# Design review: an antibody Fv against a staphylococcal YokE-like PH domain

The site on this YokE-like PH domain-containing protein from Staphylococcus poses a mixed chemical problem. Its strands expose aromatic and methionine side chains beside charged and polar groups, so a binder has to cover greasy surface without burying charges that lack partners.

All structures and outcomes here reflect a structure prediction model's view of the interface, and none is a laboratory measurement.

Target sequence: MILDRINPDDLFPTEHIETSVLGIMPYQMKDMTKRFEAAYVATNERLILNVDMDGQFYYRNIQFSEIKGIKTIDNALEITFDYGVFTLEESDADKVKAMSEYLHSKI

Starting Fv: VH: QVQLVQSGAELKKPGASVKLSCKASGYTLRDLEISWVKQATGQGLEWIGEIDTNSGYTYYNEKFKGRATLTADKSTSTAYMELRSLRSEDSAVYFCARPISVFGSLIWGTGTTVTVSS VL: DIQMTQSPSSLSASVGDRVTITCKASDHINNWVAWYQQKPGQAPRLLISGTKTLETGVPSRFSGSGTGKDYTLTISSLQPEDFATYYCQQGELFTATFGGGTKVEIK

Co-folded model of the target and the binder:
Amino acid sequence: MILDRINPDDLFPTEHIETSVLGIMPYQMKDMTKRFEAAYVATNERLILNVDMDGQFYYRNIQFSEIKGIKTIDNALEITFDYGVFTLEESDADKVKAMSEYLHSKI
Amino acid sequence: QVQLVQSGAELKKPGASVKLSCKASGYTLRDLEISWVKQATGQGLEWIGEIDTNSGYTYYNEKFKGRATLTADKSTSTAYMELRSLRSEDSAVYFCARPISVFGSLIWGTGTTVTVSS
Amino acid sequence: DIQMTQSPSSLSASVGDRVTITCKASDHINNWVAWYQQKPGQAPRLLISGTKTLETGVPSRFSGSGTGKDYTLTISSLQPEDFATYYCQQGELFTATFGGGTKVEIK
């Protein structure tokens, strides 16, 4: 599974990928913070979160209306939702910037 | 507002299979994630698994892996759950549900009663 | 796997009473607990998401709180229509675990 790519067959007929960011997502699990490989993939219709949780692959669709904040810090992209923040760290800075600009235009 | 309309009650014999449906009313399932939950009579709620109805990616509760199969038909806005090798313990109401947000709080379908008896 | 232990399993109370239902997670969880009300023959109804956020149309006598392992649903003044079984749900990404339920009966 390639986290920052979407199978073209899983796209809607009018849907195309705009940009993506691959990175490491800190995730609070039990009494520790785990670090999972993850990606945000933005299309013209949605944001997709892909996470590799120790070999168990997760795929979550996010409506643009769920995004409450977008912040970049160095090579990190922080996206704020109603009850939490999901951050990608150790990402490509150009892709972080492109994602931030795109998502701001959608929210 | 999406409503999840489930198929009608099923009466099955032990060893048979059942395939339950969950149809979105008012628009398509293209962007929906559908969970399935079991509730045996007088019992609590037990999560079976979840499917992304567009991509077909599935996540299963280990208890149901190998016995439950989640599928979806994008063209008919319908999600399915198949249970194989039915036993009397599988008698239950089966709900489909969708999250209202990325945080997993659920809006529930109408439920389908499955009765397994010899 | 995280388990949610709900207590009490049942309780009897009078109209006007303050009712408190507790869910305890087997380990620390994210602050995304949901609470549901279920009446006989019906699907569960979402009352609270994100631990404390009331859903539209839910009476203000319902409230939620908690952090870490310990989460609480409170009904400040029990009404006749509040006869039901109540469930908590741990809302981690990509999984769901329910508490065992609390049946609320009127004396």

Numbering runs sequentially along each chain rather than by an antibody scheme. Each mutant is compared with the parent sequence, meaning the best design so far.

## Heavy-chain Arg30 to Thr, light-chain Thr53 to Lys

Heavy-chain Arg30, in CDR-H1, rests on target Phe12, while light-chain Thr53, in CDR-L2, touches target Tyr83. Should both replacements be made, predicted recognition deteriorates sharply. No reliable pose emerges, so neither the shortened side chain nor the added charge can be singled out.

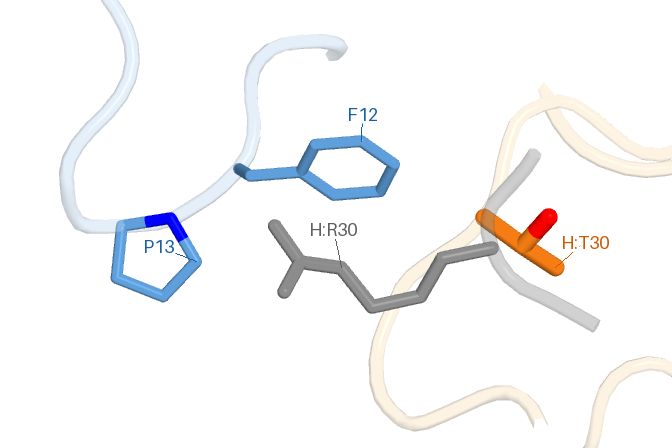
Heavy-chain Arg30 to Thr near target Phe12 and Pro13, with the old side chain gray, the new one orange and target residues blue. These views use one predicted model apiece and draw its polar contacts as dashes; the text follows the consensus of the predictions, so the two can differ.

## Heavy-chain Ser55 to Pro, light-chain His28 to Tyr and Trp32 to Asp

Heavy-chain Ser55, in CDR-H2, touches target Asp10 and Tyr59. In CDR-L1, light-chain His28 hydrogen-bonds to target Asp31 and the Lys30 backbone, and light-chain Trp32 lies against target Tyr27, Tyr83 and Phe86. Computed against the parent sequence, the outcome is strongly negative for binding. The pose is uncertain; a carboxylate facing aromatic rings and a proline-constrained loop are both plausible costs.

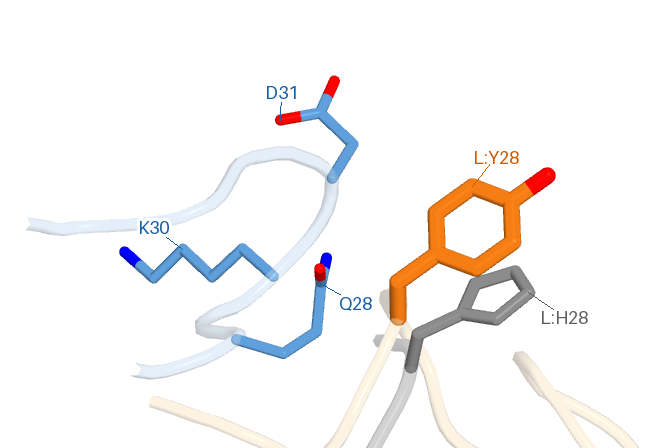
Light-chain His28 to Tyr beside target Gln28, Lys30 and Asp31.

## Heavy-chain Arg30 to Lys and Asp52 to Glu, light-chain Ser49 to Ala

Heavy-chain Arg30 contacts target Phe12, heavy-chain Asp52 in CDR-H2 hydrogen-bonds to target Asn61, and light-chain framework Ser49 bonds to target Tyr83. With these replacements, predicted affinity falls steeply and the model finds no convincing placement. Charges are preserved, which suggests that side-chain geometry or the missing hydroxyl matters.

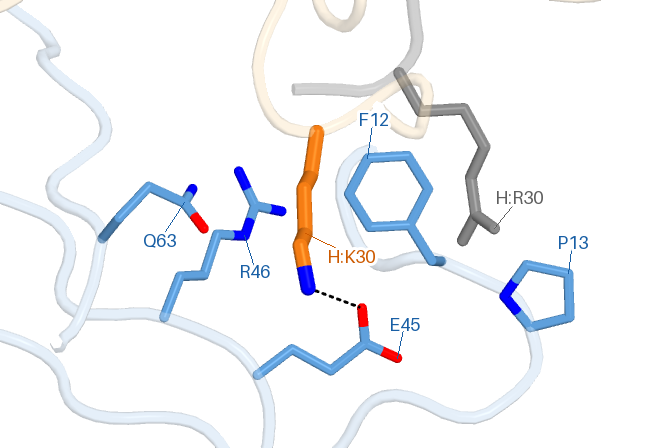
Heavy-chain Arg30 to Lys near target Phe12, Glu45, Arg46 and Gln63.

## Heavy-chain Glu50 to Gln, light-chain His28 to Asp and Leu93 to Ile

Heavy-chain Glu50, in CDR-H2, forms a salt bridge with target Arg60. Light-chain His28 bonds to target Asp31, and light-chain Leu93, in CDR-L3, sits on target Tyr27 and Phe86. Set against the parent sequence, this mutant's modelled binding is far inferior, without a dependable pose. Neutralizing a partner of the arginine and placing acid beside acid could both contribute.

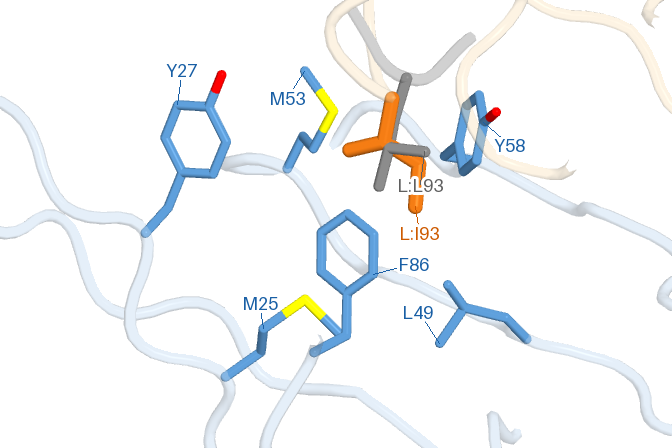
Light-chain Leu93 to Ile among target Met25, Tyr27, Met53 and Phe86.

## Heavy-chain Tyr59 to Phe, light-chain Asp27 to Gly and Ser49 to Met

Heavy-chain Tyr59, in CDR-H2, lies along target Tyr58 and Tyr59, bonding to the latter's backbone. Light-chain Asp27, in CDR-L1, touches target Lys30 but also approaches target Asp31; light-chain Ser49 bonds to target Tyr83. Should these replacements be made, recognition is expected to worsen greatly. The complex is poorly defined, perhaps because hydrogen-bonding hydroxyls disappear or glycine loosens the loop.

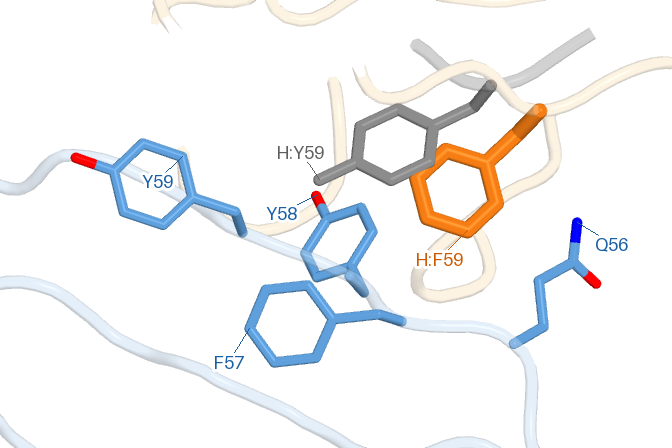
Heavy-chain Tyr59 to Phe beside target Gln56, Phe57, Tyr58 and Tyr59.

## Heavy-chain Asp52 to Tyr, light-chain Trp32 to Met and Leu93 to Thr

Heavy-chain Asp52 bonds to target Asn61, while light-chain Trp32 and Leu93 both cover target Tyr27 and Phe86. The computed effect on binding is heavily negative, and no trustworthy pose results. A bulky ring may not fit the aspartate's polar niche, and threonine offers less nonpolar surface than leucine.

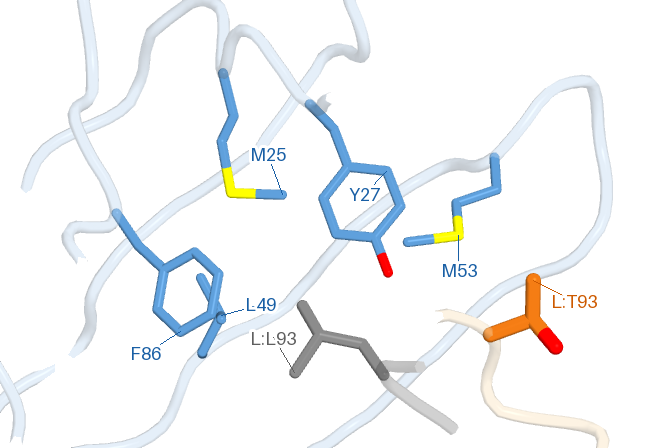
Light-chain Leu93 to Thr, laid onto the earlier design's pose, near target Met25, Tyr27 and Phe86.

## Heavy-chain Tyr59 to Arg and Phe103 to Tyr, light-chain Trp32 to Val

Heavy-chain Tyr59 lies along target Tyr58 and Tyr59. Heavy-chain Phe103, in CDR-H3, covers target Phe81 through Gly84 and Phe86, sharing that patch with light-chain Trp32. Through these replacements, predicted affinity rises, and the mutant becomes the parent sequence.

Heavy-chain Arg59 touches target Tyr58, though uncomfortably near target Arg60. Heavy-chain Tyr103 retains target Tyr83 and Phe86, while light-chain Val32 only grazes target Tyr83. Heavy-chain Pro99 and Ser101 gain contacts with target Arg60 and Tyr83, respectively. Removing the indole may let CDR-H3 resettle, but the contacts do not clearly explain the gain.

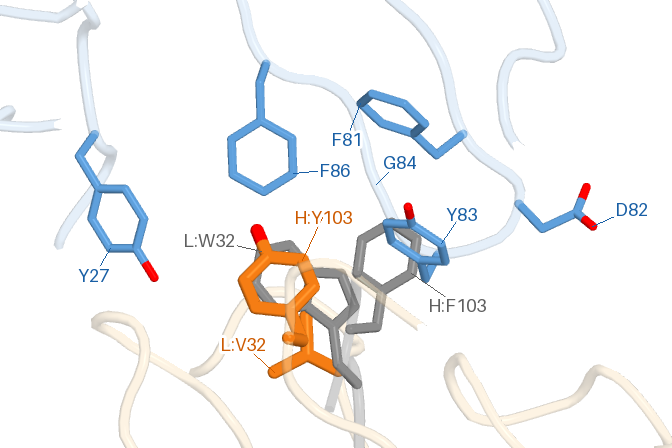
Heavy-chain Phe103 to Tyr and light-chain Trp32 to Val around target Tyr27, Phe81, Tyr83 and Phe86.

## Heavy-chain Ser101 to Asn, light-chain Val32 to Phe and Thr53 to Lys

Heavy-chain Ser101, in CDR-H3, touches target Tyr83, which light-chain Val32 merely brushes. Light-chain Thr53 now has no lasting contact. Compared with the parent sequence, the mutant is predicted to bind far less well.

Heavy-chain Asn101 and light-chain Phe32 both meet target Tyr83, the latter also reaching Gly84, while light-chain Lys53 finds no partner. Elsewhere, heavy-chain Arg30 loses a salt bridge that it makes with target Glu66 in the parent sequence. Added bulk may be displacing the heavy chain.

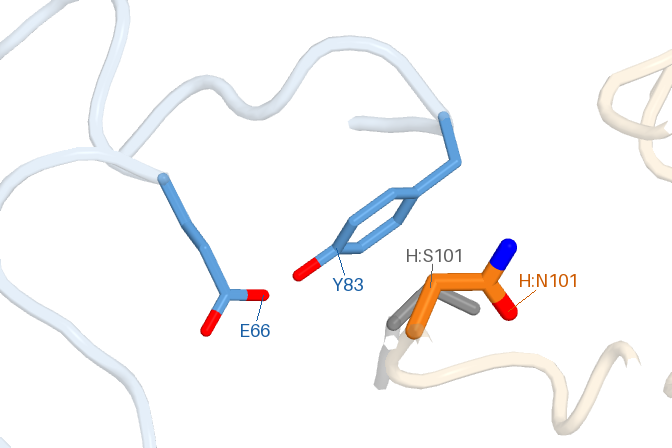
Heavy-chain Ser101 to Asn near target Glu66 and Tyr83.

## Heavy-chain Arg30 to Thr, light-chain Leu93 to Gly

Heavy-chain Arg30 now touches target Gln63 and pairs with Glu66; light-chain Leu93 rests on target Tyr27 and Met29. Should both be replaced, modelled recognition drops drastically, leaving no credible pose. Losing an ion pair and a hydrophobic side chain together is the likely cost.

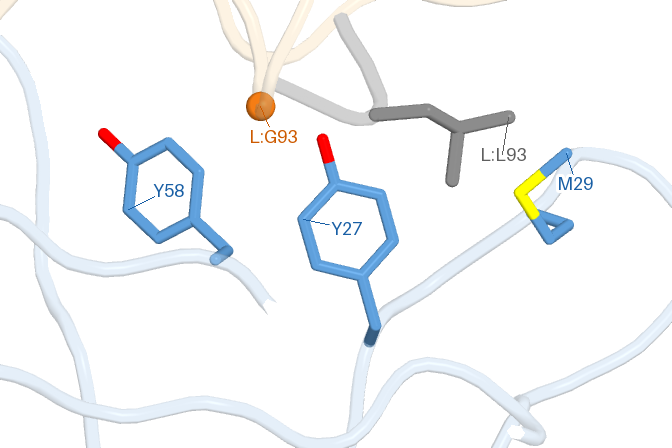
Light-chain Leu93 to Gly, laid onto the earlier design's pose, beside target Tyr27, Met29 and Tyr58.

## Heavy-chain Glu33 to Arg, light-chain Phe94 to Pro

Heavy-chain Glu33, in CDR-H1, pairs with target Arg60 and hydrogen-bonds to Asn61. Light-chain Phe94, in CDR-L3, nestles among target Tyr27, Val51, Met53, Tyr58 and Phe86. The computed outcome is very unfavorable for binding, and the pose is unresolved. Charge reversal probably repels the target arginine, while proline cannot reach as far as a phenyl ring.

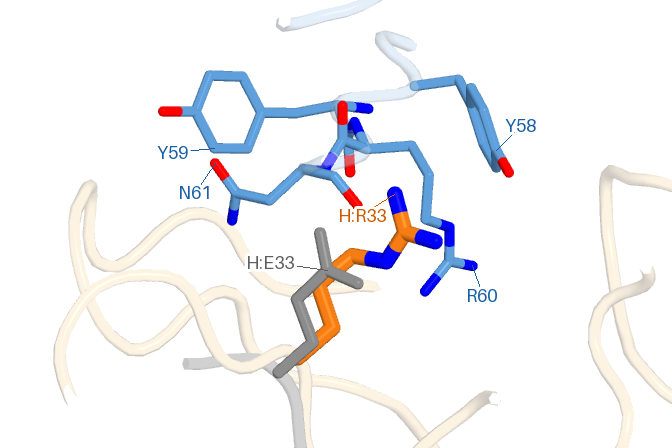
Heavy-chain Glu33 to Arg, laid onto the earlier design's pose, facing target Arg60 and Asn61.

## Light-chain Glu92 to Phe, Leu93 to Gly and Phe94 to Pro

In CDR-L3, light-chain Glu92 and the Leu93 backbone hydrogen-bond to target Tyr27, while light-chain Phe94 occupies the neighboring hydrophobic patch. With this loop altered, predicted affinity falls substantially.

The pose shifts. Light-chain Phe92 takes over target Tyr27, Met53, Tyr58 and Phe86, but light-chain Gly93 makes only glancing contact and Pro94 moves to target Gln56. Heavy-chain Val102 loses target Tyr58 and Arg60. Relocating the ring apparently cannot make up for the lost hydrogen bonds and packing.

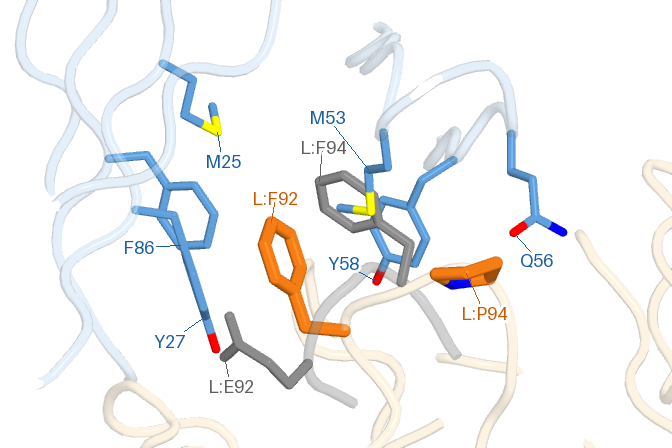
Light-chain Phe94 to Pro and Glu92 to Phe near target Tyr27, Met53, Tyr58 and Phe86, with the old binder laid onto the new pose.

## Heavy-chain Asn54 to Lys and Tyr57 to Val

In CDR-H2, heavy-chain Asn54 bonds to the backbone of target Asp10, and heavy-chain Tyr57 leans on target Tyr59. Set against the parent sequence, the mutant shows superior predicted binding, and both replacements are carried forward.

Heavy-chain Lys54 lies along target Asp10, Leu11 and Phe12, and heavy-chain Val57 touches target Met1 and Tyr59. Lysine plausibly suits this acidic yet partly greasy stretch, although it shows no salt bridge and its contribution is not isolated.

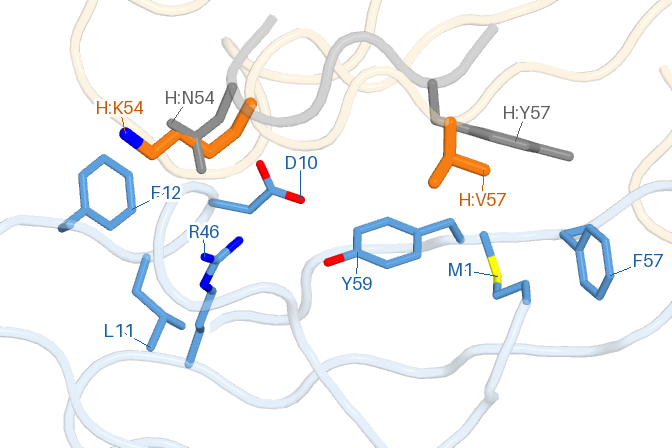
Heavy-chain Asn54 to Lys and Tyr57 to Val near target Met1, Asp10, Leu11, Phe12 and Tyr59.

## Heavy-chain Gly104 to Trp, light-chain Asn30 to Ser and Leu93 to Gly

Heavy-chain Gly104, in CDR-H3, has no persistent contact. Light-chain Asn30, in CDR-L1, bonds to the target Gln28 backbone, and light-chain Leu93 covers target Tyr27 and Met29. Should all three change, predicted recognition deteriorates severely, with no settled pose. Leucine's packing is again removed, and tryptophan may distort CDR-H3.

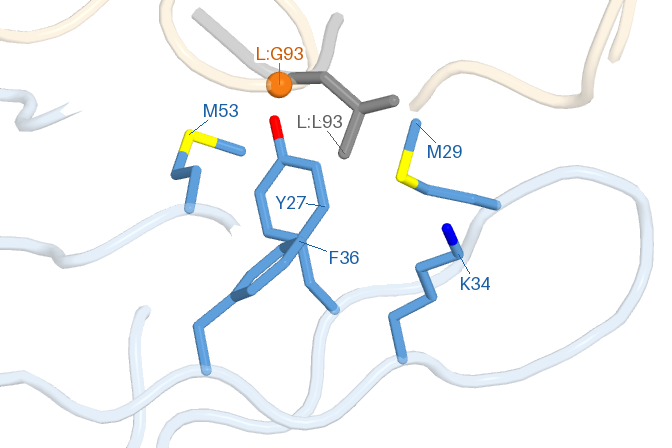
Light-chain Leu93 to Gly near target Tyr27, Met29, Phe36 and Met53.

## Heavy-chain Glu33 to Leu and Arg59 to Trp, light-chain Phe94 to Trp

Heavy-chain Glu33 engages target Arg60 and Asn61, heavy-chain Arg59 touches target Gln56 and Tyr58, and light-chain Phe94 sits among target Met25, Tyr27, Met53, Tyr58 and Phe86. Computed binding suffers greatly, and the model cannot place the Fv reliably. Leucine cannot pair with arginine, and two indoles may overcrowd target Tyr58.

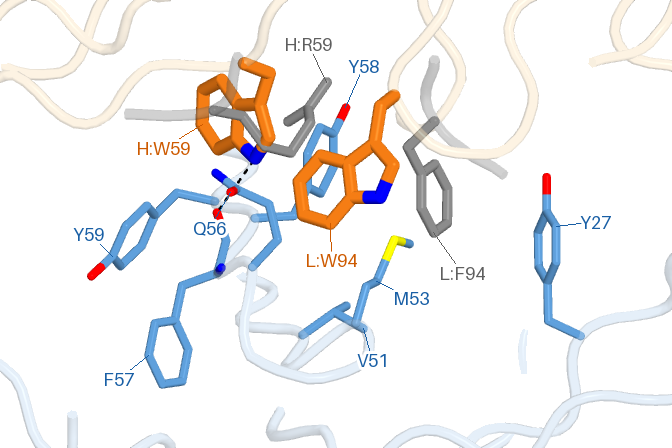
Heavy-chain Arg59 to Trp and light-chain Phe94 to Trp around target Met53, Gln56 and Tyr58.

## Heavy-chain Val57 to His and Arg59 to Tyr, light-chain Gly91 to Asn

Heavy-chain Val57 touches target Met1 and Tyr59, and heavy-chain Arg59 contacts target Gln56 and Tyr58 close to Arg60. Light-chain Gly91, in CDR-L3, makes no steady contact. Through these replacements, expected affinity increases, giving a new parent sequence.

Heavy-chain His57 keeps the same neighbors, and light-chain Asn91 still has no regular partner. The restored heavy-chain Tyr59 spreads across target Met53, Gln56, Phe57 and Tyr58. Broader packing and relief of like-charge repulsion may explain the gain, suggesting that the arginine was earlier carried by its companion replacements.

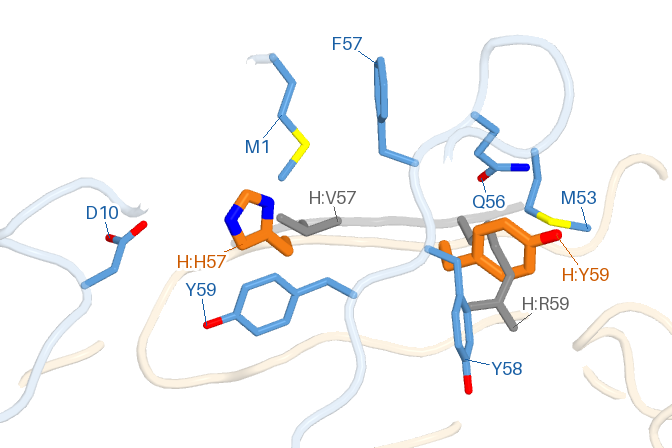
Heavy-chain Arg59 to Tyr and Val57 to His near target Met1, Met53, Gln56, Phe57, Tyr58 and Tyr59.

## Heavy-chain Glu33 to Tyr, light-chain Asn30 to Leu

Heavy-chain Glu33 holds target Arg60 and Asn61, whereas light-chain Asn30 now only skims target Tyr27 and Tyr83. Against the parent sequence, modelled binding is far inferior and the pose is indeterminate. The missing carboxylate is the likelier cause, since the asparagine contributes little contact.

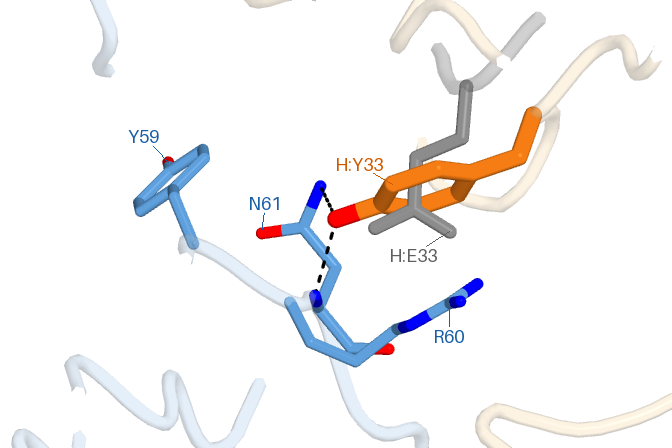
Heavy-chain Glu33 to Tyr beside target Tyr59, Arg60 and Asn61.

## Heavy-chain Tyr103 to Val, light-chain Phe94 to Tyr

Heavy-chain Tyr103 covers target Phe81, Tyr83, Gly84 and Phe86 and bonds to the Gly84 backbone. Light-chain Phe94 contacts target Met25, Val51, Met53, Tyr58 and Phe86. Should both be replaced, predicted recognition declines sharply.

Heavy-chain Val103 keeps only target Tyr83 and Phe86. Light-chain Tyr94 loses target Met25, Val51 and Phe86 and gains Gln56. Valine seems too short, and the added hydroxyl may be unwelcome in the nonpolar patch.

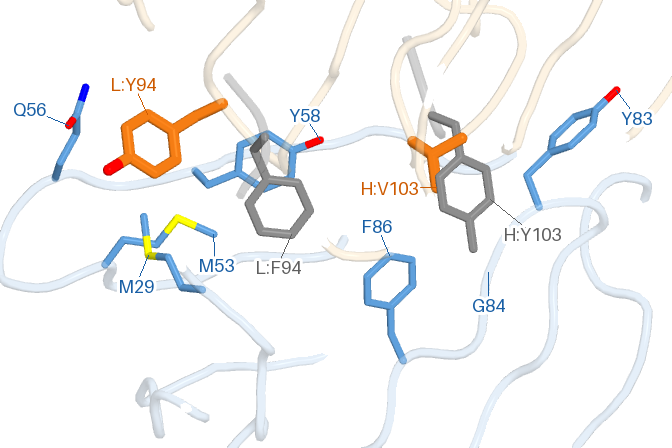
Light-chain Phe94 to Tyr and heavy-chain Tyr103 to Val near target Met53, Gln56, Tyr58, Tyr83 and Phe86.

## The overall best design

The best design carries heavy-chain Asn54 to Lys, Tyr57 to His and Phe103 to Tyr, with light-chain Trp32 to Val and Gly91 to Asn. Its interface is confidently modelled, and its predicted binding is far better than that of the starting Fv.

Final Fv: VH: QVQLVQSGAELKKPGASVKLSCKASGYTLRDLEISWVKQATGQGLEWIGEIDTKSGHTYYNEKFKGRATLTADKSTSTAYMELRSLRSEDSAVYFCARPISVYGSLIWGTGTTVTVSS VL: DIQMTQSPSSLSASVGDRVTITCKASDHINNVVAWYQQKPGQAPRLLISGTKTLETGVPSRFSGSGTGKDYTLTISSLQPEDFATYYCQQNELFTATFGGGTKVEIK

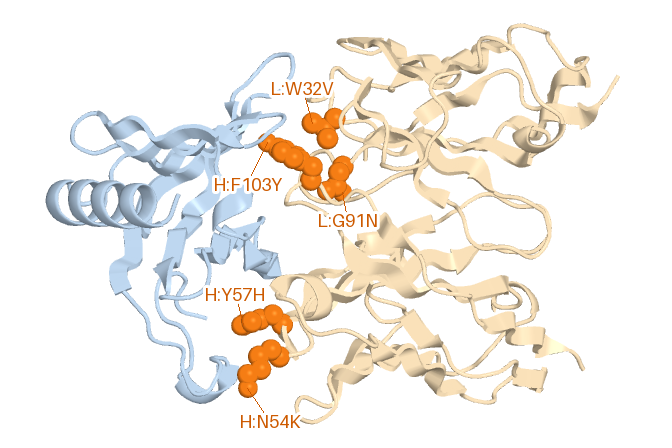
The final complex, with the target pale blue, the binder pale orange and side chains that differ from the start as orange spheres.

## What the target wants from a binder

Every mutant combines replacements, so individual preferences remain inferences. At the polar center, the predictions favor acids at heavy-chain Glu33 and Glu50 for target Arg60, heavy-chain Asp52 for target Asn61, and heavy-chain Arg30 for target Glu66.

On the hydrophobic surface, they favor light-chain Leu93 and Phe94 across target Tyr27, Met53, Tyr58 and Phe86, with light-chain Glu92 bonding to target Tyr27. They also favor an aromatic ring at heavy-chain 103 against target Phe81 and Tyr83, a small light-chain Val32 alongside, and heavy-chain Tyr59 over target Tyr58. At the edge, heavy-chain Lys54 suits target Asp10 and Phe12, while heavy-chain 57 accepts varied side chains.

The predictions argue against removing the acids around target Arg60, shortening heavy-chain Arg30 or adding bulk around target Tyr83. They also disfavor disturbing light-chain Leu93 and Phe94, since every mutant altering either, even conservatively, fares far worse.